# Minibinder substitutions against a Chloroflexota PIN domain protein

Target, a PIN domain-containing protein from Chloroflexota: MNDRPPIFVDTGPWIGLMDPRDQWRNDAEREMATLNQQGRILVTTNWVLAEAYTGLVDRISRAAIARLRAMVYESSLIKVVRIDEFIEIAAWRKFLRYDDKDVSMTDCTSFAVMEQFGLNMAFTFDEHFRQVGFLALPQIDQE

Starting binder, 68 residues: SYYKKLVKKVKKAKKKYKKEGITDLEKIAKKIVKENKKYIEEEAGENVDTEDDQLPYVYFFKLLLMLI

Predicted structure:
């Protein structure tokens, strides 16, 4: 019985996985393959996905973006958390508190979701996740 | 829905190629693209070179194979 916590997935990895020209494409593919091999469950949000669709609009077709959405919602390995009023209010407080960082409101909803579900690891290329105290995947280090 | 049918086809293909000893997901994705050329061309609205290694559909099916 593997009771490992899920991995939160940020916008950058979704873009990197779908756009072959993205600078993070190879890193995103390699890390997703690692997470899949480990049997990890993934968590993302409808706000993260909206950000990913928007970021992809000039890079891939609308049909390809629709396929991303369908895949995410049809997968038994991915949980999509819908941002409700409670999470939005918690995120808004974080947004005001992090006035010394260039964090987005979407990042703050992601932080609020991670906090609510007790997640400490994110699949992300955004330094803000580490800056606020989460562990970011892929990890760079070697032993 | 149409995407649910696609997911079922991809699951079936993954199982089929695993029995044939093919477990490389990129290789399976390329085979799925070739096997579904008509569907892909209908959705794209144009002819598609299914031998193109950089075809966006290959990346999509590779990701789908990881997640099912």
């Amino acid at each position: 019985m593997n009771d490992r916590p899920p991995i939160f997935v940020d916008t950058g990895p979704w873009i990197g996985l779908m756009d072959p020209r993205d600078q993070w494409r190879n890193d995103a593919e390699r890390e997703m393959a690692t997470l899949n091999q480990q049997g990890r469950i993934l968590v993302t949000t409808n706000w993260v996905l909206a950000e990913a669709y928007t970021g992809l609009v000039d890079r891939i077709s609308r049909a390809a973006i629709a396929r991303l959405r369908a895949m995410v919602y049809e997968s038994s390995l991915i949980k999509v958390v819908r941002i409700d009023e409670f999470i939005e209010i918690a995120a808004w407080r974080k947004f005001l508190r992090y006035d010394d960082k260039d964090v987005s409101m979407t990042d703050c909803t992601s932080f609020a979701v991670m906090e609510q579900f007790g997640l400490n690891m994110a699949f992300t290329f955004d330094e803000h996740f580490r800056q606020v105290g989460f562990l970011a995947l892929p990890q760079i280090d070697q032993e | 829905s149409y995407y649910k049918k696609l997911v079922k086809k991809v699951k079936k293909a993954k199982k089929k190629y695993k029995k044939e000893g093919i477990t490389d997901l990129e290789k399976i994705a390329k085979k799925i693209v070739k096997e579904n050329k008509k569907y892909i061309e209908e959705e794209a609205g144009e002819n598609v070179d299914t031998e193109d290694d950089q075809l966006p559909y290959v990346y999509f099916f590779k990701l789908l194979l990881m997640l099912i």

The site is mostly helical. It includes the target's nonpolar L17, M32 and M71, its charged R25, E29 and R67, and the loop around its P20. The binder approaches mainly with its third helix, with additional contacts from the first two.

All structures and effects on binding described here are computed, not measured. Each variant is built from and compared with the parent, the best design up to that point.

## 1. Y3F and Y59F

Binder Y3 rests on target R67 and A70, and binder Y59 on target R25 and E29. For this variant, binding probably persists about unchanged, and the parent stays. F3 lies against target A70, M71 and E74, and F59 against target D19, P20 and R25. Neither hydroxyl appears essential.

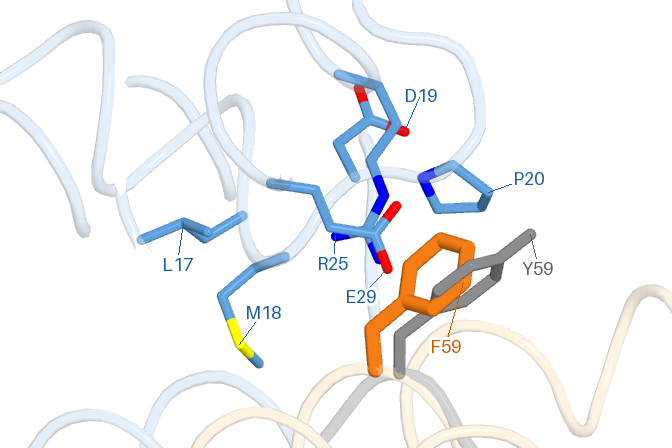
Y59F near target P20, R25 and E29, with the old side chain gray, the new one orange and target residues blue. The close-ups each come from a single predicted structure, whose polar contacts are dashed; the discussion ignores those that don't recur across predictions.

## 2. Y59R and L63F

Binder Y59 touches target R25 and E29, while L63, one turn along the third helix, touches target L17 and M71. The variant shows improved predicted binding and becomes the parent.

R59 forms a salt bridge with target E29 and hydrogen bonds to the target backbone at G16, L17 and R25. F63 keeps the leucine's partners and reaches target W14 and M32. Arginine plausibly suits the carboxylate and backbone carbonyls, and phenylalanine the nonpolar patch, but their contributions are not separated here.

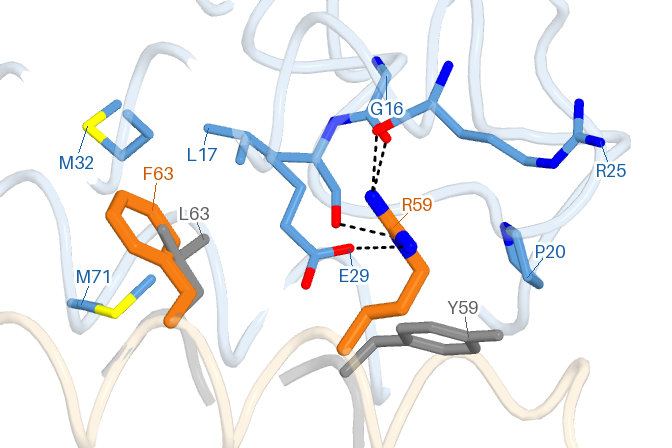
Y59R and L63F with target G16, L17, R25, E29, M32 and M71.

## 3. Y2F and F61V

Binder Y2 hydrogen bonds to target R67, which binder F61 only grazes. Grafting both substitutions onto the parent greatly loosens its predicted grip, and no reliable pose emerges. The missing hydroxyl or the helix-unfriendly valine could be responsible.

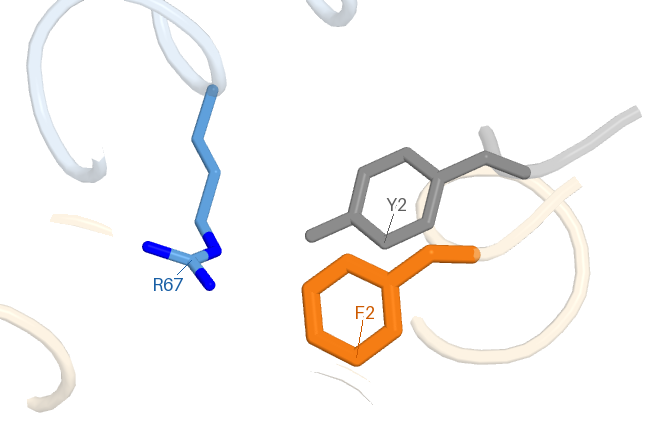
Y2F beside target R67.

## 4. F63Y and L67M

Binder F63 sits among target W14, L17, M32 and M71, and binder L67 also touches that methionine. With these substitutions, the binder is expected to bind far more loosely, and its placement becomes uncertain. A hydroxyl may be costly in such nonpolar surroundings, though L67M could also contribute.

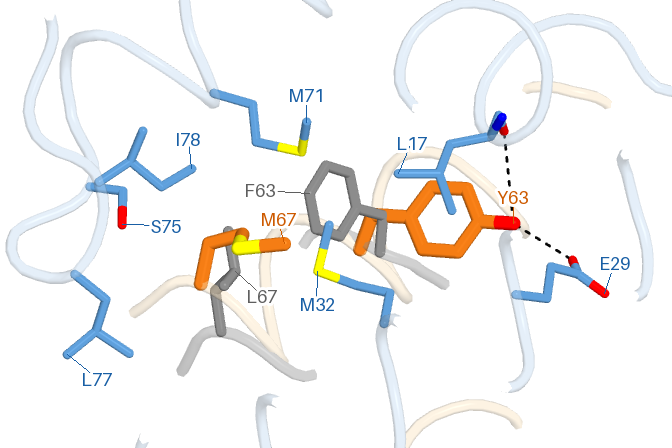
F63Y and L67M near target L17, M32, M71 and L77.

## 5. R59L

Binder R59 engages target E29 and the nearby target backbone. For the R59L variant, binding probably deteriorates. L59 only leans on target P20 and R25, and binder K62 now lies near the like-charged target R25. Leucine likely offers too little contact to replace the arginine's polar bonds.

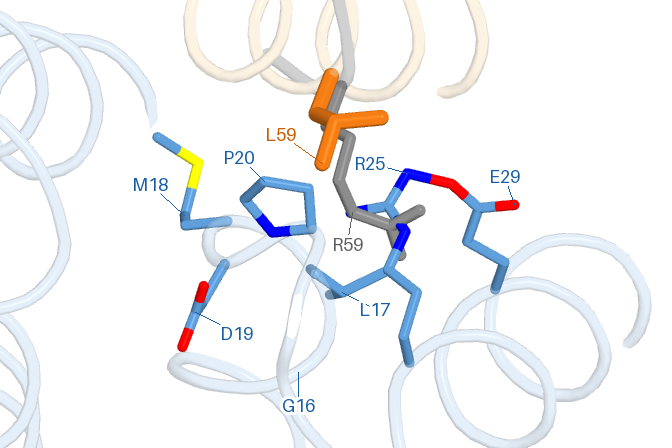
R59L near target G16, L17, P20, R25 and E29.

## 6. E43N and Q54L

Binder E43, in the second helix, forms a salt bridge with target R67, and binder Q54 touches target P20 and R21. The variant shows reduced predicted binding, without a dependable pose. Both substitutions change side chains facing target arginines, and their effects cannot be told apart.

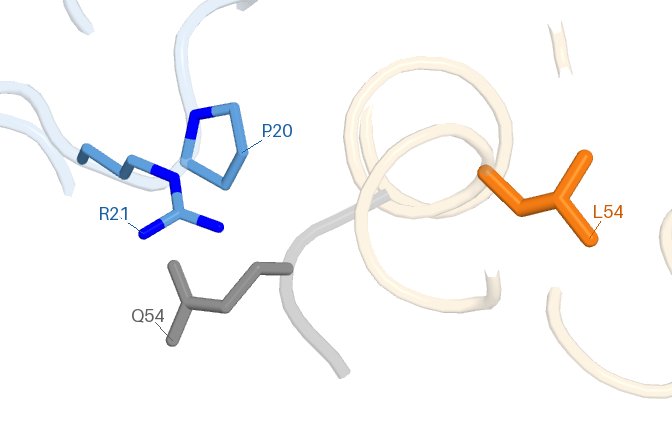
Q54L, laid onto the parent's pose, near target P20 and R21.

## 7. L55W and F63W

Binder L55 brushes target P20, while binder F63 occupies the patch around target M32 and M71. Introducing both tryptophans sharply weakens the modelled grip and leaves the pose unresolved. W63 may be too large for the patch, although W55 cannot be ruled out.

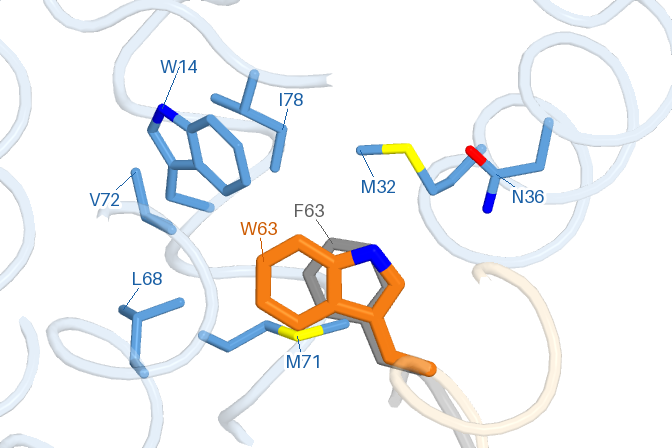
F63W among target W14, M32, L68 and M71.

## 8. F60L

Binder F60 packs against target M18, R67, L68 and M71. With leucine there, the binder is predicted to bind more loosely. L60 keeps most of these partners but trades target L68 for A64, and binder L67 loses target M71. The smaller side chain probably fills this hollow less completely.

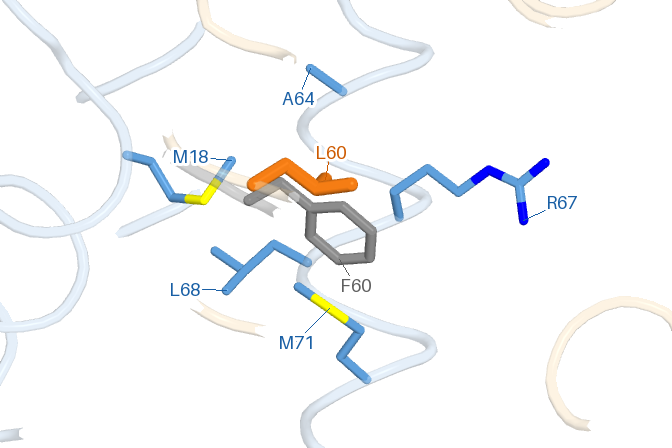
F60L with target M18, A64, R67, L68 and M71.

## 9. E43Y

Binder E43 pairs with the positive charge of target R67. For the E43Y variant, binding probably deteriorates, and the complex cannot be modelled with confidence. Tyrosine removes the charge and adds a bulky ring, which may fit poorly beside the arginine.

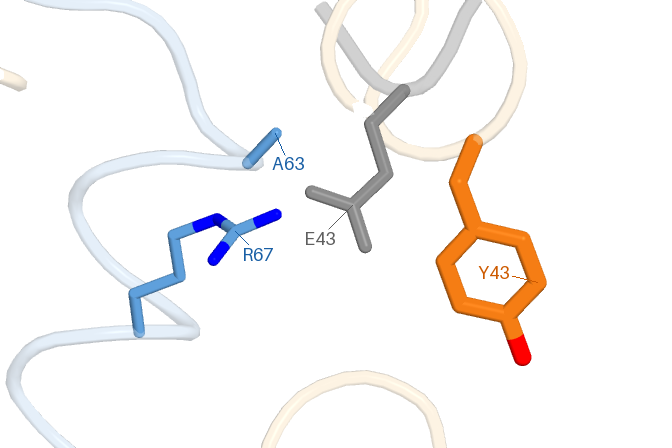
E43Y, laid onto the parent's pose, near target A63 and R67.

## 10. F61Y and M66A

Binder F61 skims target R67. Binder M66 touches target A33 and has a backbone hydrogen bond with target N36. The variant shows essentially unchanged predicted binding, so the parent stays. Y61 gains a hydrogen bond to target R67, while A66 hardly reaches target N36. Gain and loss may cancel, or both may be minor.

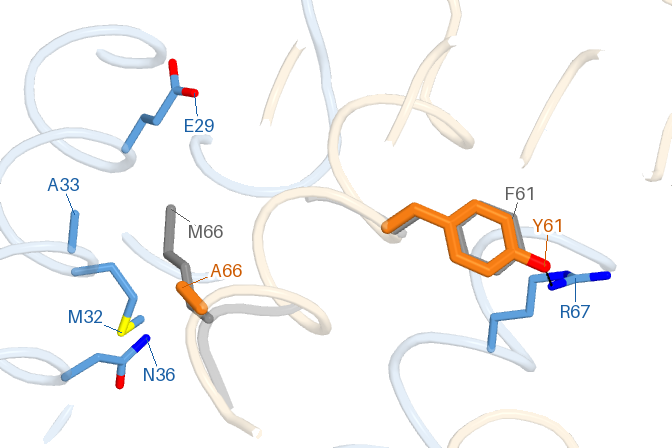
F61Y and M66A with target A33, N36 and R67.

## 11. Y3F and F63D

Binder Y3 now lies on target A70, M71 and E74, and binder F63 on the nonpolar patch. Grafting this pair onto the parent greatly loosens its computed grip, with no trustworthy pose. Y3F is tolerated in variant 1, so the likelier cause is burying the aspartate's charge among nonpolar target residues.

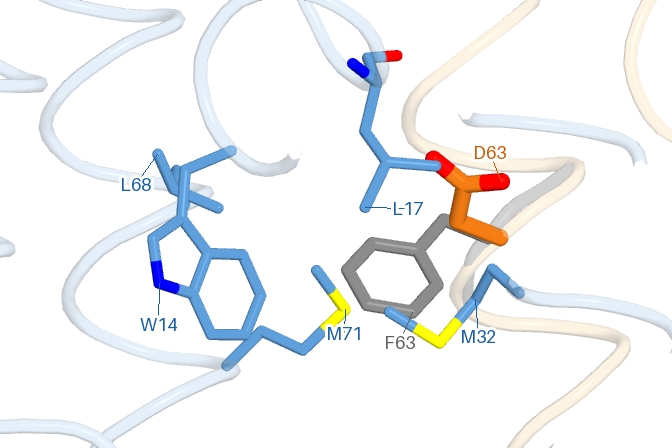
F63D, laid onto the parent's pose, among target W14, L17, M32 and M71.

## 12. Q54F and R59Y

Binder Q54 touches target P20 and R21, and binder R59 bonds to target E29 and the target backbone. With both replaced, the binder is predicted to bind about as before, and the parent is retained.

F54 makes no lasting target contact, while Y59 and binder L55 pack on target P20, with Y59 also reaching target R25. The arginine's bonds therefore seem replaceable. A broad ring may compensate better than leucine, though Q54F complicates the comparison.

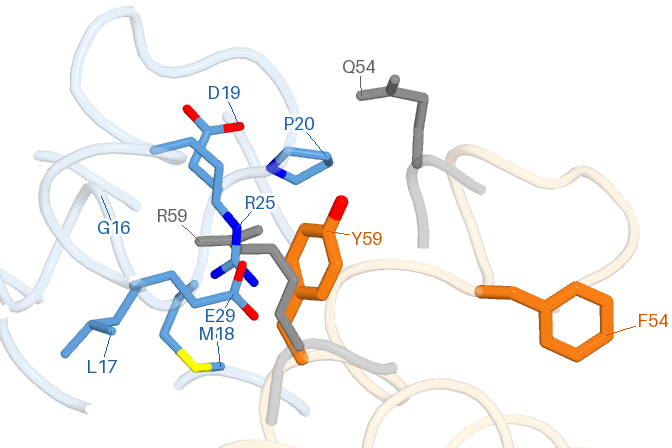
Q54F and R59Y near target P20, R25 and E29.

## 13. M66F

Binder M66 lies against target A33 and N36. For the M66F variant, binding probably deteriorates severely, and no convincing pose remains. Since alanine is tolerated in variant 10, the problem is probably a rigid ring crowding the target helix rather than loss of the methionine.

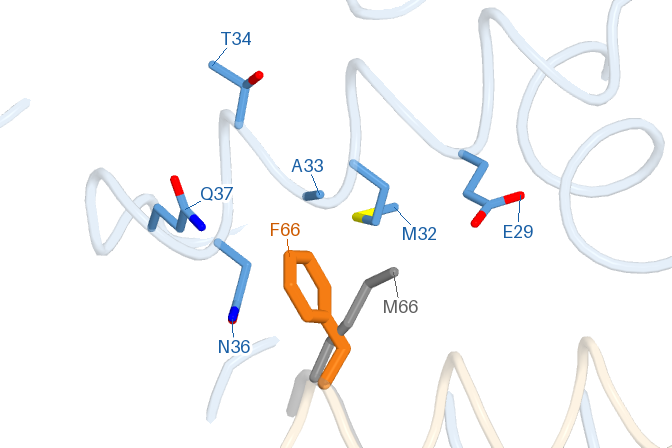
M66F, laid onto the parent's pose, near target M32, A33 and N36.

## 14. Y39R

Binder Y39, in the second helix, makes only marginal contact with target R67. The variant shows greatly improved predicted binding and becomes the parent. R39 has no persistent target contact. Binder S1 gains a hydrogen bond to target E74, but that bond also appears in the neutral variants 10 and 12, so the contacts do not explain the gain.

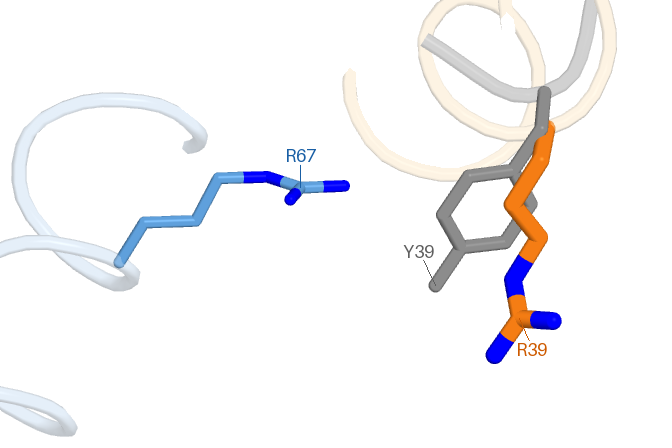
Y39R near target R67.

## 15. L67N

Binder L67, near the end of the third helix, packs on target M71 and L77. Putting asparagine there greatly loosens the predicted grip, and the binder's position is no longer well defined. A short polar amide is probably a poor cover for these nonpolar side chains.

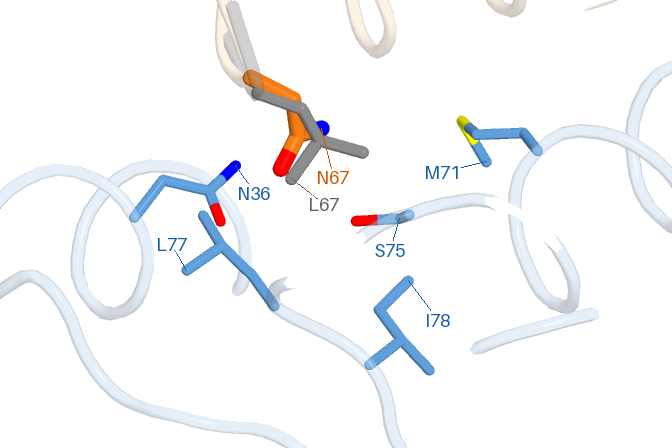
L67N near target M71, L77 and I78.

## 16. P56W and F60W

Binder P56 touches target P20 and I60, and binder F60 fills the hollow by target M18 and L68. With tryptophan at both, the binder is expected to bind much more loosely and lacks a credible pose. Either ring could overfill its space, and losing proline may also alter the backbone.

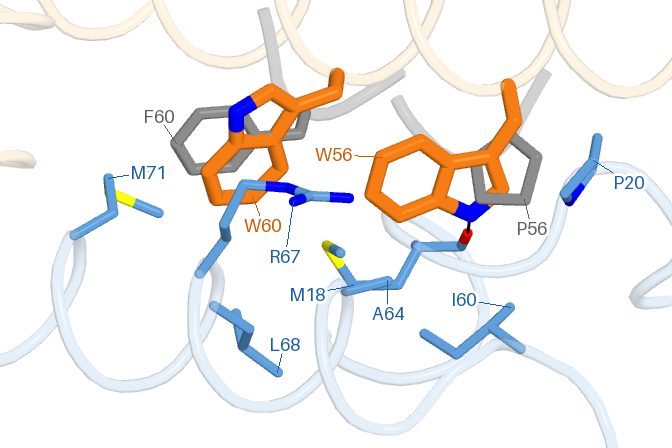
P56W and F60W with target M18, P20, I60, L68 and M71.

## 17. Y2L and E43S

Both old residues engage target R67, binder Y2 by a hydrogen bond and binder E43 by a salt bridge. For this variant, binding probably improves greatly, and it becomes the parent.

L2 packs on target A70, and S43 hydrogen bonds to target R67. Binder L6 now meets that arginine, and binder Y57 gains target A63. Smaller side chains may let the helices settle closer, though neither substitution is isolated. Both original bonds appear dispensable in this setting, so their loss alone may not explain variants 3, 6 and 9.

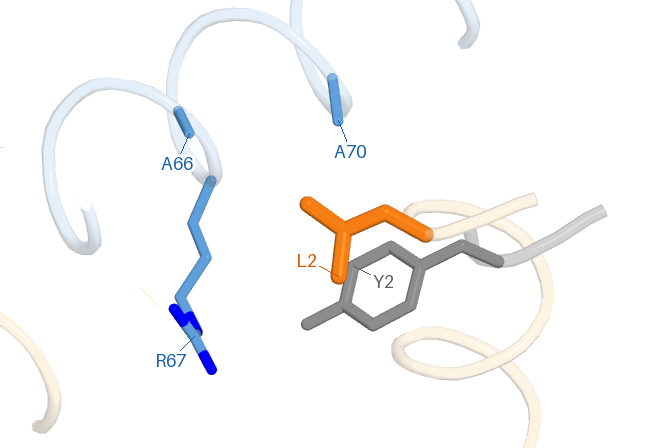
Y2L near target A66, R67 and A70.

## 18. L6R and K62Y

Binder L6 rests on target R67, and binder K62 forms a salt bridge with target E29. The variant shows greatly reduced predicted binding and has no well-supported pose. R6 would put a positive charge beside target R67, and Y62 cannot keep the salt bridge, so either may be responsible.

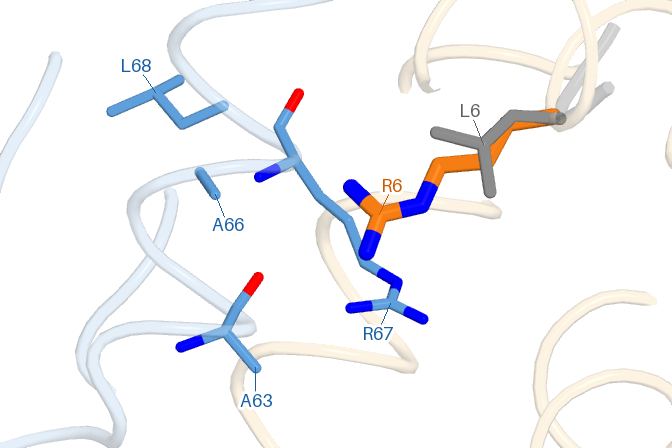
L6R, laid onto the parent's pose, near target A63, A66 and R67.

## The resulting design

Variant 17 is the best overall, carrying Y2L, Y39R, E43S, Y59R and L63F. It has a confidently modelled interface and is predicted to bind far better than the start.

Final sequence: SLYKKLVKKVKKAKKKYKKEGITDLEKIAKKIVKENKKRIEESAGENVDTEDDQLPYVRFFKFLLMLI

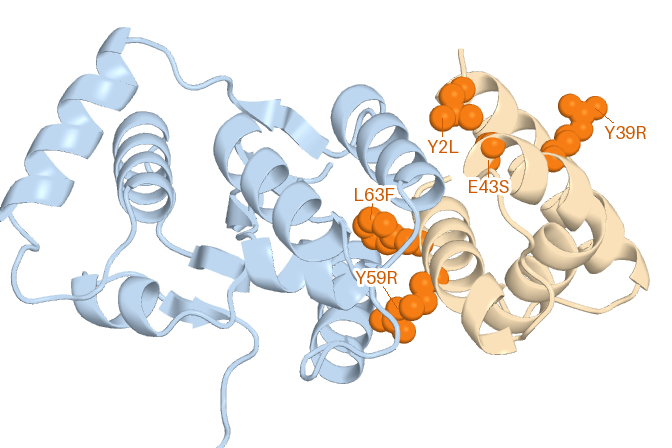
The whole final complex, with the target pale blue, the binder pale orange and side chains that differ from the start as orange spheres.

## What the target wants

The predictions favor a nonpolar face on the binder's third helix, with F60, F63, L64 and L67 gathered around target M71. Phenylalanine outperforms leucine at binder position 60, and leucine outperforms asparagine at 67. Variants with tyrosine, tryptophan or aspartate at 63 all fare badly, though each carries a second substitution.

Beside that face, binder R59 and K62 complement target E29. Leucine at 59 is disfavored, while tyrosine appears acceptable. Around target R67 and A70, the favored binder combination is compact: L2, L6 and S43. Binder R39 is also favored, for reasons the contacts leave open.

The predictions argue against bulky rings at binder positions 43 and 66, polar groups in the nonpolar patch and, less certainly, tryptophans along the third helix or a positive charge at binder position 6.